The target was the probable chemoreceptor glutamine deamidase CheD from Cytophagales.

Target sequence: MEIVTNKHFLYPSGLYASKKPTLVTTILGSCVAVCLYDSLNKFGGINHYMLSYWDGTGMPTPKWGDHAIRKLLENMLGMGAEKKYMQAKIFGGSCRRGSSDVFNIGSNNILVAETCLAKLQIPIVARHTGGSIPRKLIYHTNTGSVDVYNLLSTTTDPE

Starting nanobody, numbered sequentially along the chain: QVQLVESGGGLVQAGASLRLSCAASGSLLNSKNAFMGWYRQAPGKQRELVAAIANVPDKTNYADSVKGRFTISRDRAKNMVYLQMNSLKPEDTAVYYCNFQVITSRGIPSSWGQGTQVTVSS

Co-folded model of the target and the binder:
């Protein structure tokens, strides 16, 4: 296994994909990250989206989950990924304690990932979603591995 | 804006069933970020979620207190949302409100119906 020396911090609305092995760090509150990995070609990409479906206002950017997922896949396919070997992992979508609404920003962000990935026929092979506590991820693009750390609610919340 | 009109409430005995209806009209009803639901408020208590249904992928969710007894459904052609309430208990006594919410970049605006009374006698 190659030693990974490249590091990238992924901010909200961001996308990252590279054939160079990279440790990608991101922090998630109600936002969701979709990690895609091509198990044959051994490289991956990740997004960090904030809202579910593009509402038609402004530019369709990766802050919208439907766009962020489609664009991440397009970028990886353009780099030589093959969809039949693609695997997904999803993370984030927390909701602050005390919210009574079943459908909130976090839960709706999880739902858009599940819906879009099912339509694209990309299997979700792992997930760490929901709850009330933010997460820090370290995504290893060359292996598809994700380290997940729960953060205390008083730290950064990438909403 | 969205307008919501509830119907179907009434007085019933414990163990009975009722079906609530909500007629919706207005803009954004078909937004992929929209969802509809039923909330209830008993005297002296806070309004609480009962059941909700998302526009995409038509996913439902229920409060723990009603799981297995209540079913939310909809007729998209008629813009109707229903709450089938089975095995009613006195604790289900409340005013039931239809709700519409949509997630936008500026927040989650919501619209409410006027409510329909459900009373379950022991």
């Amino acid at each position: 296994m190659e030693i990974v020396t490249n590091k990238h911090f992924l901010y909200p609305s961001g996308l990252y994909a590279s054939k160079k092995p990279t440790l990608v760090t991101t922090i998630l509150g109600s936002c969701v990250a979709v990690c895609l990995y091509d198990s044959l070609n051994k490289f991956g990409g990740i997004n960090h989206y904030m809202l579910s479906y593009w509402d038609g206002t402004g530019m369709p950017t990766p802050k919208w989950g439907d766009h962020a997922i489609r664009k991440l896949l397009e970028n990886m396919l353009g780099m030589g990924a093959e969809k039949k070997y693609m695997q997904a992992k999803i993370f984030g979508g927390s909701c602050r304690r005390g919210s009574s609404d079943v459908f909130n920003i976090g839960s709706n962000n999880i739902l858009v990932a599940e819906t879009c990935l099912a339509k694209l026929q990309i299997p979700i092979v792992a997930r760490h979603t929901g709850g009330s506590i933010p997460r820090k991820l370290i995504y290893h693009t060359n292996t598809g591995s994700v380290d997940v750390y729960n953060l205390l609610s008083t730290t950064t919340d990438p909403e | 804006q969205v307008q919501l009109v509830e119907s179907g409430g009434g007085l019933v005995q414990a163990g009975a069933s009722l079906r609530l209806s909500c007629a919706a009209s207005g803009s954004l009803l078909n937004s992929k970020n929209a969802f509809m639901g039923w909330y209830r408020q008993a005297p002296g208590k806070q309004r609480e979620l009962v059941a909700a249904i998302a526009n995409v992928p038509d996913k439902t969710n229920y409060a723990d207190s009603v799981k297995g007894r209540f079913t939310i459904s909809r007729d998209r052609a008629k813009n109707m949302v229903y709450l089938q309430m089975n095995s009613l208990k006195p604790e289900d006594t409340a005013v039931y409100y239809c709700n519409f919410q949509v997630i936008t970049s500026r927040g989650i605006p919501s619209s409410w119906g006027q409510g329909t009374q459900v009373t379950v006698s022991s």

All structures and binding effects were computed, and none was measured.

## Candidate 1: V56Y+P57L

In the binder's CDR2, V56 lay against target Y53 and P57 against target L111. Modelled with the target, the V56Y+P57L variant was seemingly a weaker binder than the starting sequence, which remained the parent. It had no reliable pose. The larger side chains may have crowded the interface, but neither edit could be blamed separately.

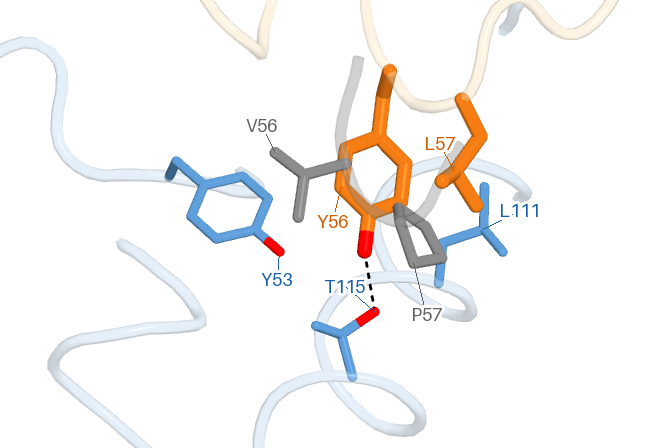
V56Y+P57L with target Y53, L111 and T115; old side chains are gray, new ones orange and target residues blue. The close-ups each come from a single predicted structure, whose polar contacts are dashed; only those that persist from model to model count as bonds in the text.

## Candidate 2: A54T

A54, in CDR2, rested on target F103. After A54T, the binder was predicted to bind tighter, and this became the parent sequence. Threonine kept the F103 contact and also reached L111 in the target's helix. Its small, branched side chain probably filled space between two hydrophobic residues that alanine had left open.

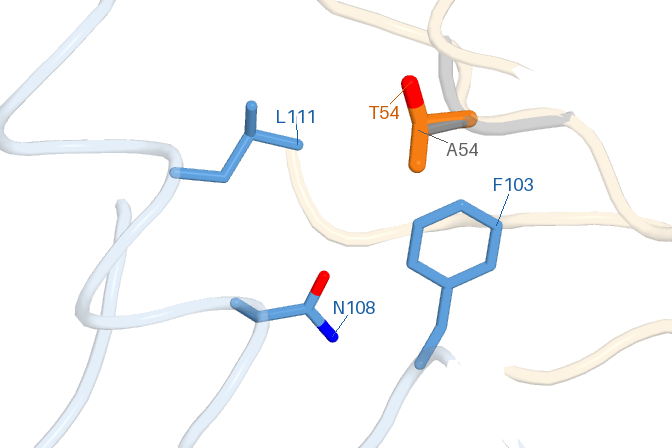
A54T with target F103, N108 and L111.

## Candidate 3: T104V

T104, in CDR3, only grazed target L51. T104V was worth a look because it impaired predicted binding, and it was dropped. No dependable pose emerged. Valine resembles threonine in shape but lacks its hydroxyl, which may have supported the loop or suited an exposed position.

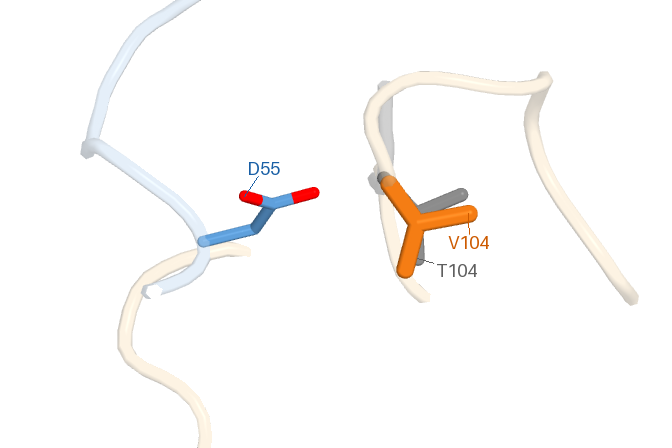
T104V with target D55.

## Candidate 4: N33T

N33, in CDR1, lay against target Y53 and hydrogen-bonded to its backbone. With N33T, binding was predicted to be far poorer, so asparagine stayed. The complex could not be modelled with confidence. Although also polar, threonine is shorter and branched, and probably could not reproduce the amide's bond.

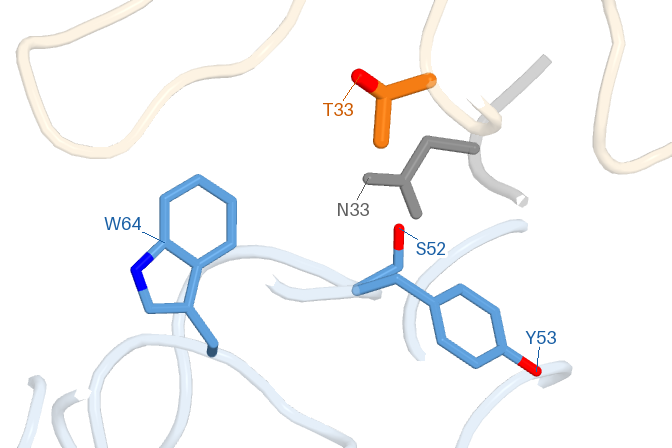
N33T with target S52, Y53 and W64.

## Candidate 5: S31N+A52Q

S31, in CDR1, had no consistent target contact, while A52, in CDR2, sat on target F103. The predicted consequence of S31N+A52Q for complex formation was a gain, and both edits entered the parent sequence. Q52 stayed against F103 and hydrogen-bonded to its backbone, N31 brushed target D55, and binder T54 lost its L111 contact. Glutamine's reach and amide plausibly suited this target loop, though its contribution was not isolated.

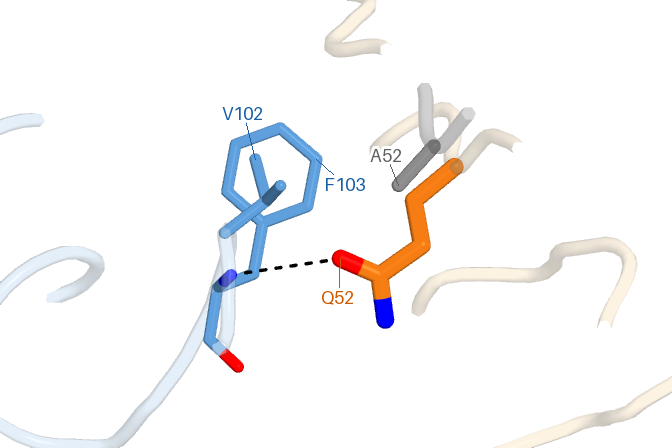
A52Q with target V102 and F103.

## Candidate 6: F35V

F35, in CDR1, packed against target F103. The modelled F35V variant appeared to be a weaker binder and was set aside. Valine still touched F103, and binder P57 gained target T115, but the Q52 hydrogen bond disappeared, as did the contact of binder I108 with target I105. Valine probably covered F103 less well than an aromatic ring.

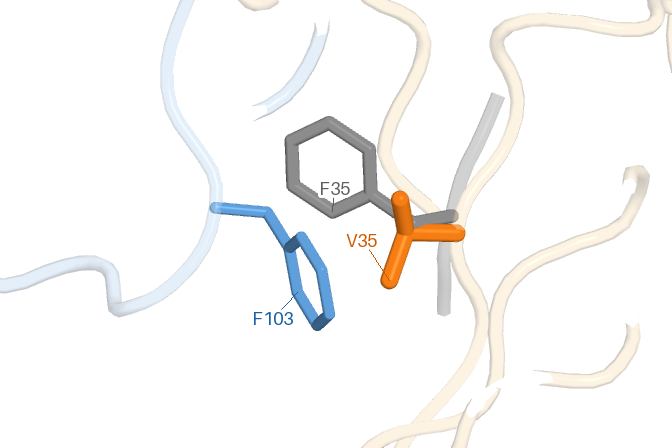
F35V with target F103.

## Candidate 7: P57A

P57, in CDR2, leaned on target L111. After P57A, the binder was predicted to bind tighter, and the edit was carried forward. Alanine scarcely reached L111, but binder T54 regained that contact and binder N33 added a hydrogen bond to target N108. Removing the rigid proline may have let neighbouring residues settle against the helix.

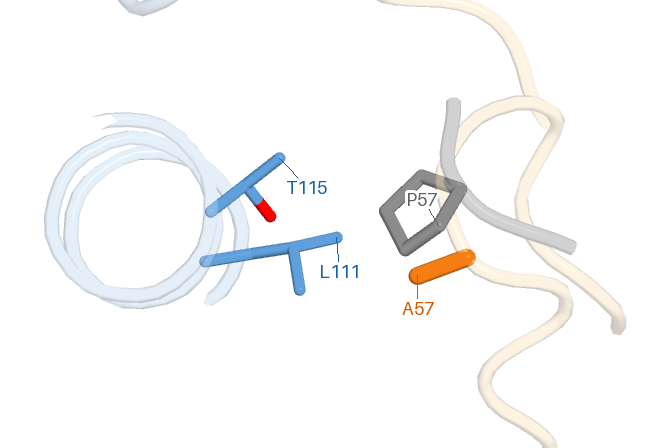
P57A with target L111 and T115.

## Candidate 8: F35L

Binder F35 still lay against target F103. F35L merited a look because it greatly impaired predicted binding, and it was not kept. Leucine retained the contact, and CDR3 gained contacts with target L51, F103 and N104, while the Q52 hydrogen bond was lost. A flat ring seemed to matter here, although the contacts did not explain why leucine cost so much.

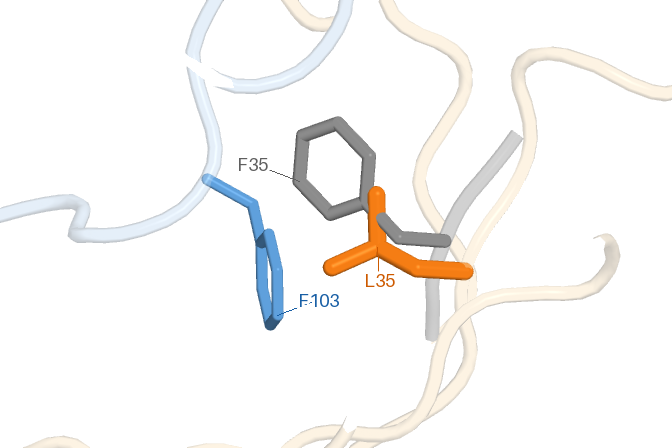
F35L with target F103.

## Candidate 9: K32P+K59R

K32, in CDR1, packed against target Y53, and K59, in CDR2, now lay on target F103. With K32P+K59R, binding was expected to be poorer, and the parent sequence stood. P32 kept the Y53 contact, while R59 left F103 for L111 and formed a salt bridge with target E114. Proline's constraint on CDR1 or the reduced cover on F103 may have outweighed that charge pair.

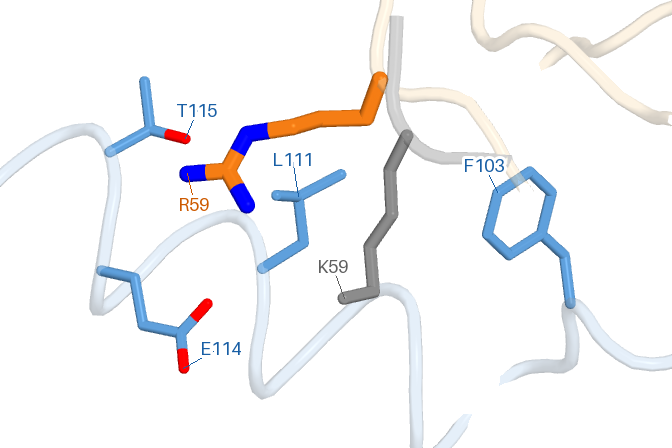
K59R with target F103, L111, E114 and T115.

## Candidate 10: Q52A+T54G

In CDR2, Q52 contacted target F103 and bonded to its backbone, while T54 spanned target F103 and L111. For complex formation, Q52A+T54G meant a large predicted loss, and the pair was discarded. A52 still touched F103 but could not supply the hydrogen bond. G54 hardly met F103 and missed L111. Shrinking both residues probably left this hydrophobic patch underfilled.

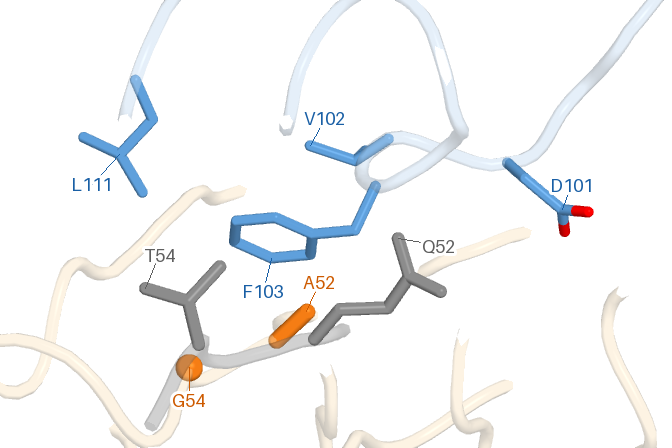
Q52A+T54G with target D101, V102, F103 and L111.

## Candidate 11: Q52A+T54A

Binder Q52 and T54, both resting on target F103, were returned to their starting alanines. In the modelled complex, Q52A+T54A was seemingly a much weaker binder, and the parent sequence was retained. Both alanines touched F103, but the backbone bond and position 54's contact with L111 were gone. New contacts from binder V56 to target L111 and T115 apparently did not compensate.

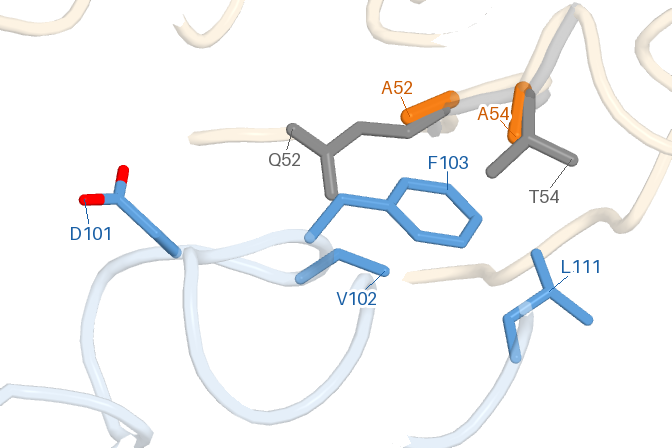
Q52A+T54A with target D101, V102, F103 and L111.

## Candidate 12: F35M+S105Q

Binder F35 lay on target F103, while S105, in CDR3, skimmed target L51 and K63. After F35M+S105Q, the binder was predicted to bind more loosely, so neither edit was kept. M35 still met F103, and Q105 packed against target L51 and W64 and hydrogen-bonded to K63. Given the earlier edits at position 35, losing the ring was the likelier cause, leaving the value of S105Q unresolved.

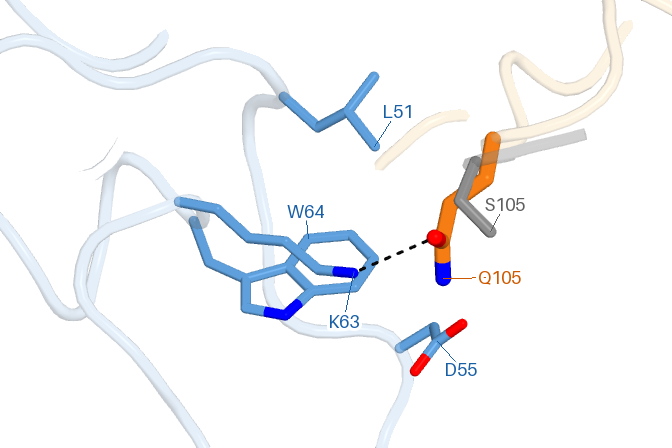
S105Q with target L51, D55, K63 and W64.

## Candidate 13: T54A+S105G

Binder T54 bridged target F103 and L111, and binder S105 lightly touched target L51 and K63. T54A+S105G deserved a look because it sharply impaired computed binding, and it went no further. A54 kept only F103, and G105 only a faint contact with L51. The loss fitted the earlier benefit of threonine at position 54, though glycine may also have loosened CDR3.

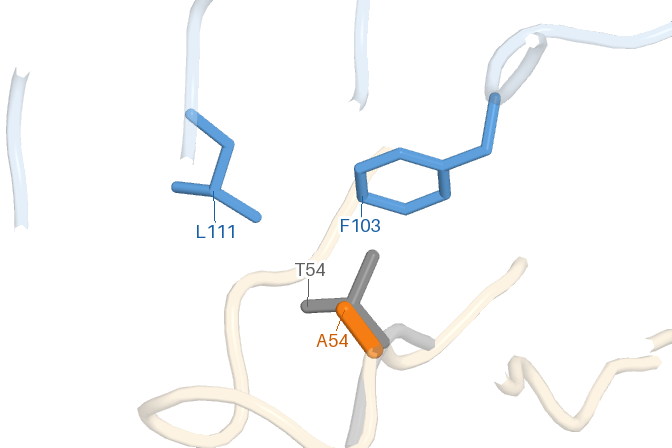
T54A with target F103 and L111.

## Candidate 14: F35V

Binder F35, against target F103, was again changed to valine, now in a parent sequence carrying P57A. With F35V, binding was expected to be poorer, and phenylalanine remained. Valine touched F103, while binder I103 and I108 gained target F103 and N104, respectively. The Q52 bond survived this time, pointing to the missing ring itself as the probable cost.

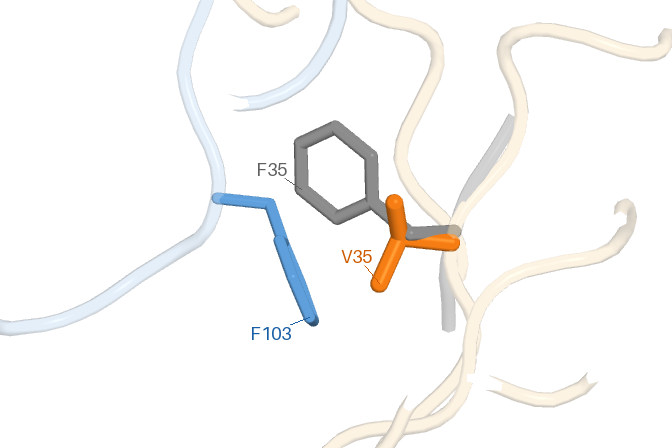
F35V with target F103.

## Candidate 15: L28R+L29V

Neither L28 nor L29, both in CDR1, had a lasting target contact. The computed effect of L28R+L29V on complex formation was a gain, and both edits were adopted. R28 hydrogen-bonded to the backbone of target D55, while V29 made no stable contact. Binder S105 and I108 gained packing against target L51 and N104, respectively, and the Q52 hydrogen bond was lost. Arginine's long, polar side chain plausibly helped, but the edits were not tested apart.

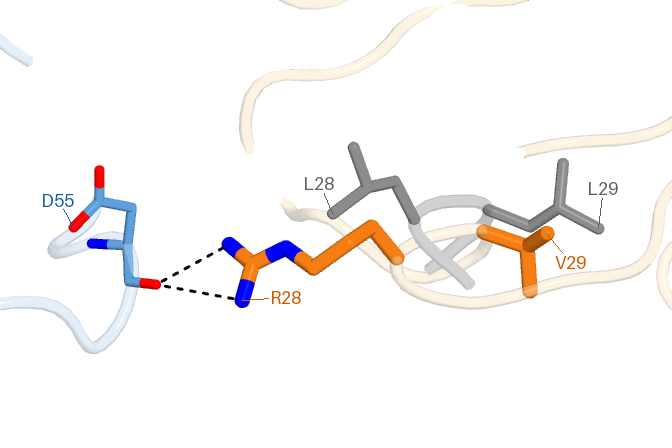
L28R+L29V with target D55.

## The resulting design

Candidate 15 was the best overall, carrying L28R+L29V+S31N+A52Q+A54T+P57A. Its interface was modelled with confidence, and it was predicted to bind far better than the starting nanobody.

Final sequence: QVQLVESGGGLVQAGASLRLSCAASGSRVNNKNAFMGWYRQAPGKQRELVAQITNVADKTNYADSVKGRFTISRDRAKNMVYLQMNSLKPEDTAVYYCNFQVITSRGIPSSWGQGTQVTVSS

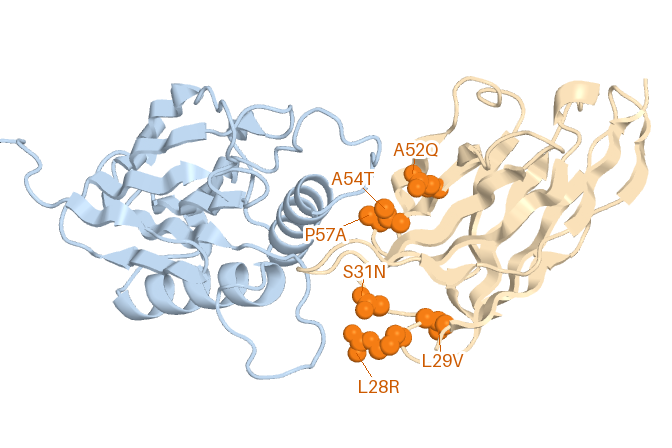
The whole final complex, with the target pale blue, the binder pale orange and side chains that differ from the start as orange spheres.

## What the target wanted

The predictions favored close packing around target F103, supplied by binder F35, Q52, T54, K59 and N61. Position 35 preferred its aromatic ring, and position 54 a small branched residue that also reached target L111. Glutamine at 52 accompanied a gain, although its backbone bond was absent from the final design. At 57, alanine was favored over proline.

Around target Y53, the predictions favored the amide of binder N33, which bonded to the Y53 backbone and to target N108, with binder K32 and V56 packing alongside. Binder R28 added a link to the target's D55 backbone. In CDR3, I103 and I108 provided hydrophobic side chains against the target stretch from D101 to N108, and position 104 preferred threonine to valine.

The predictions argued against aliphatic replacements for binder F35, threonine at 33, shrinking T54, and enlarging positions 56 and 57 together. A new salt bridge or hydrogen bond at the edge did not secure a predicted gain in candidates that also gave up packing on target F103 or the ring facing it.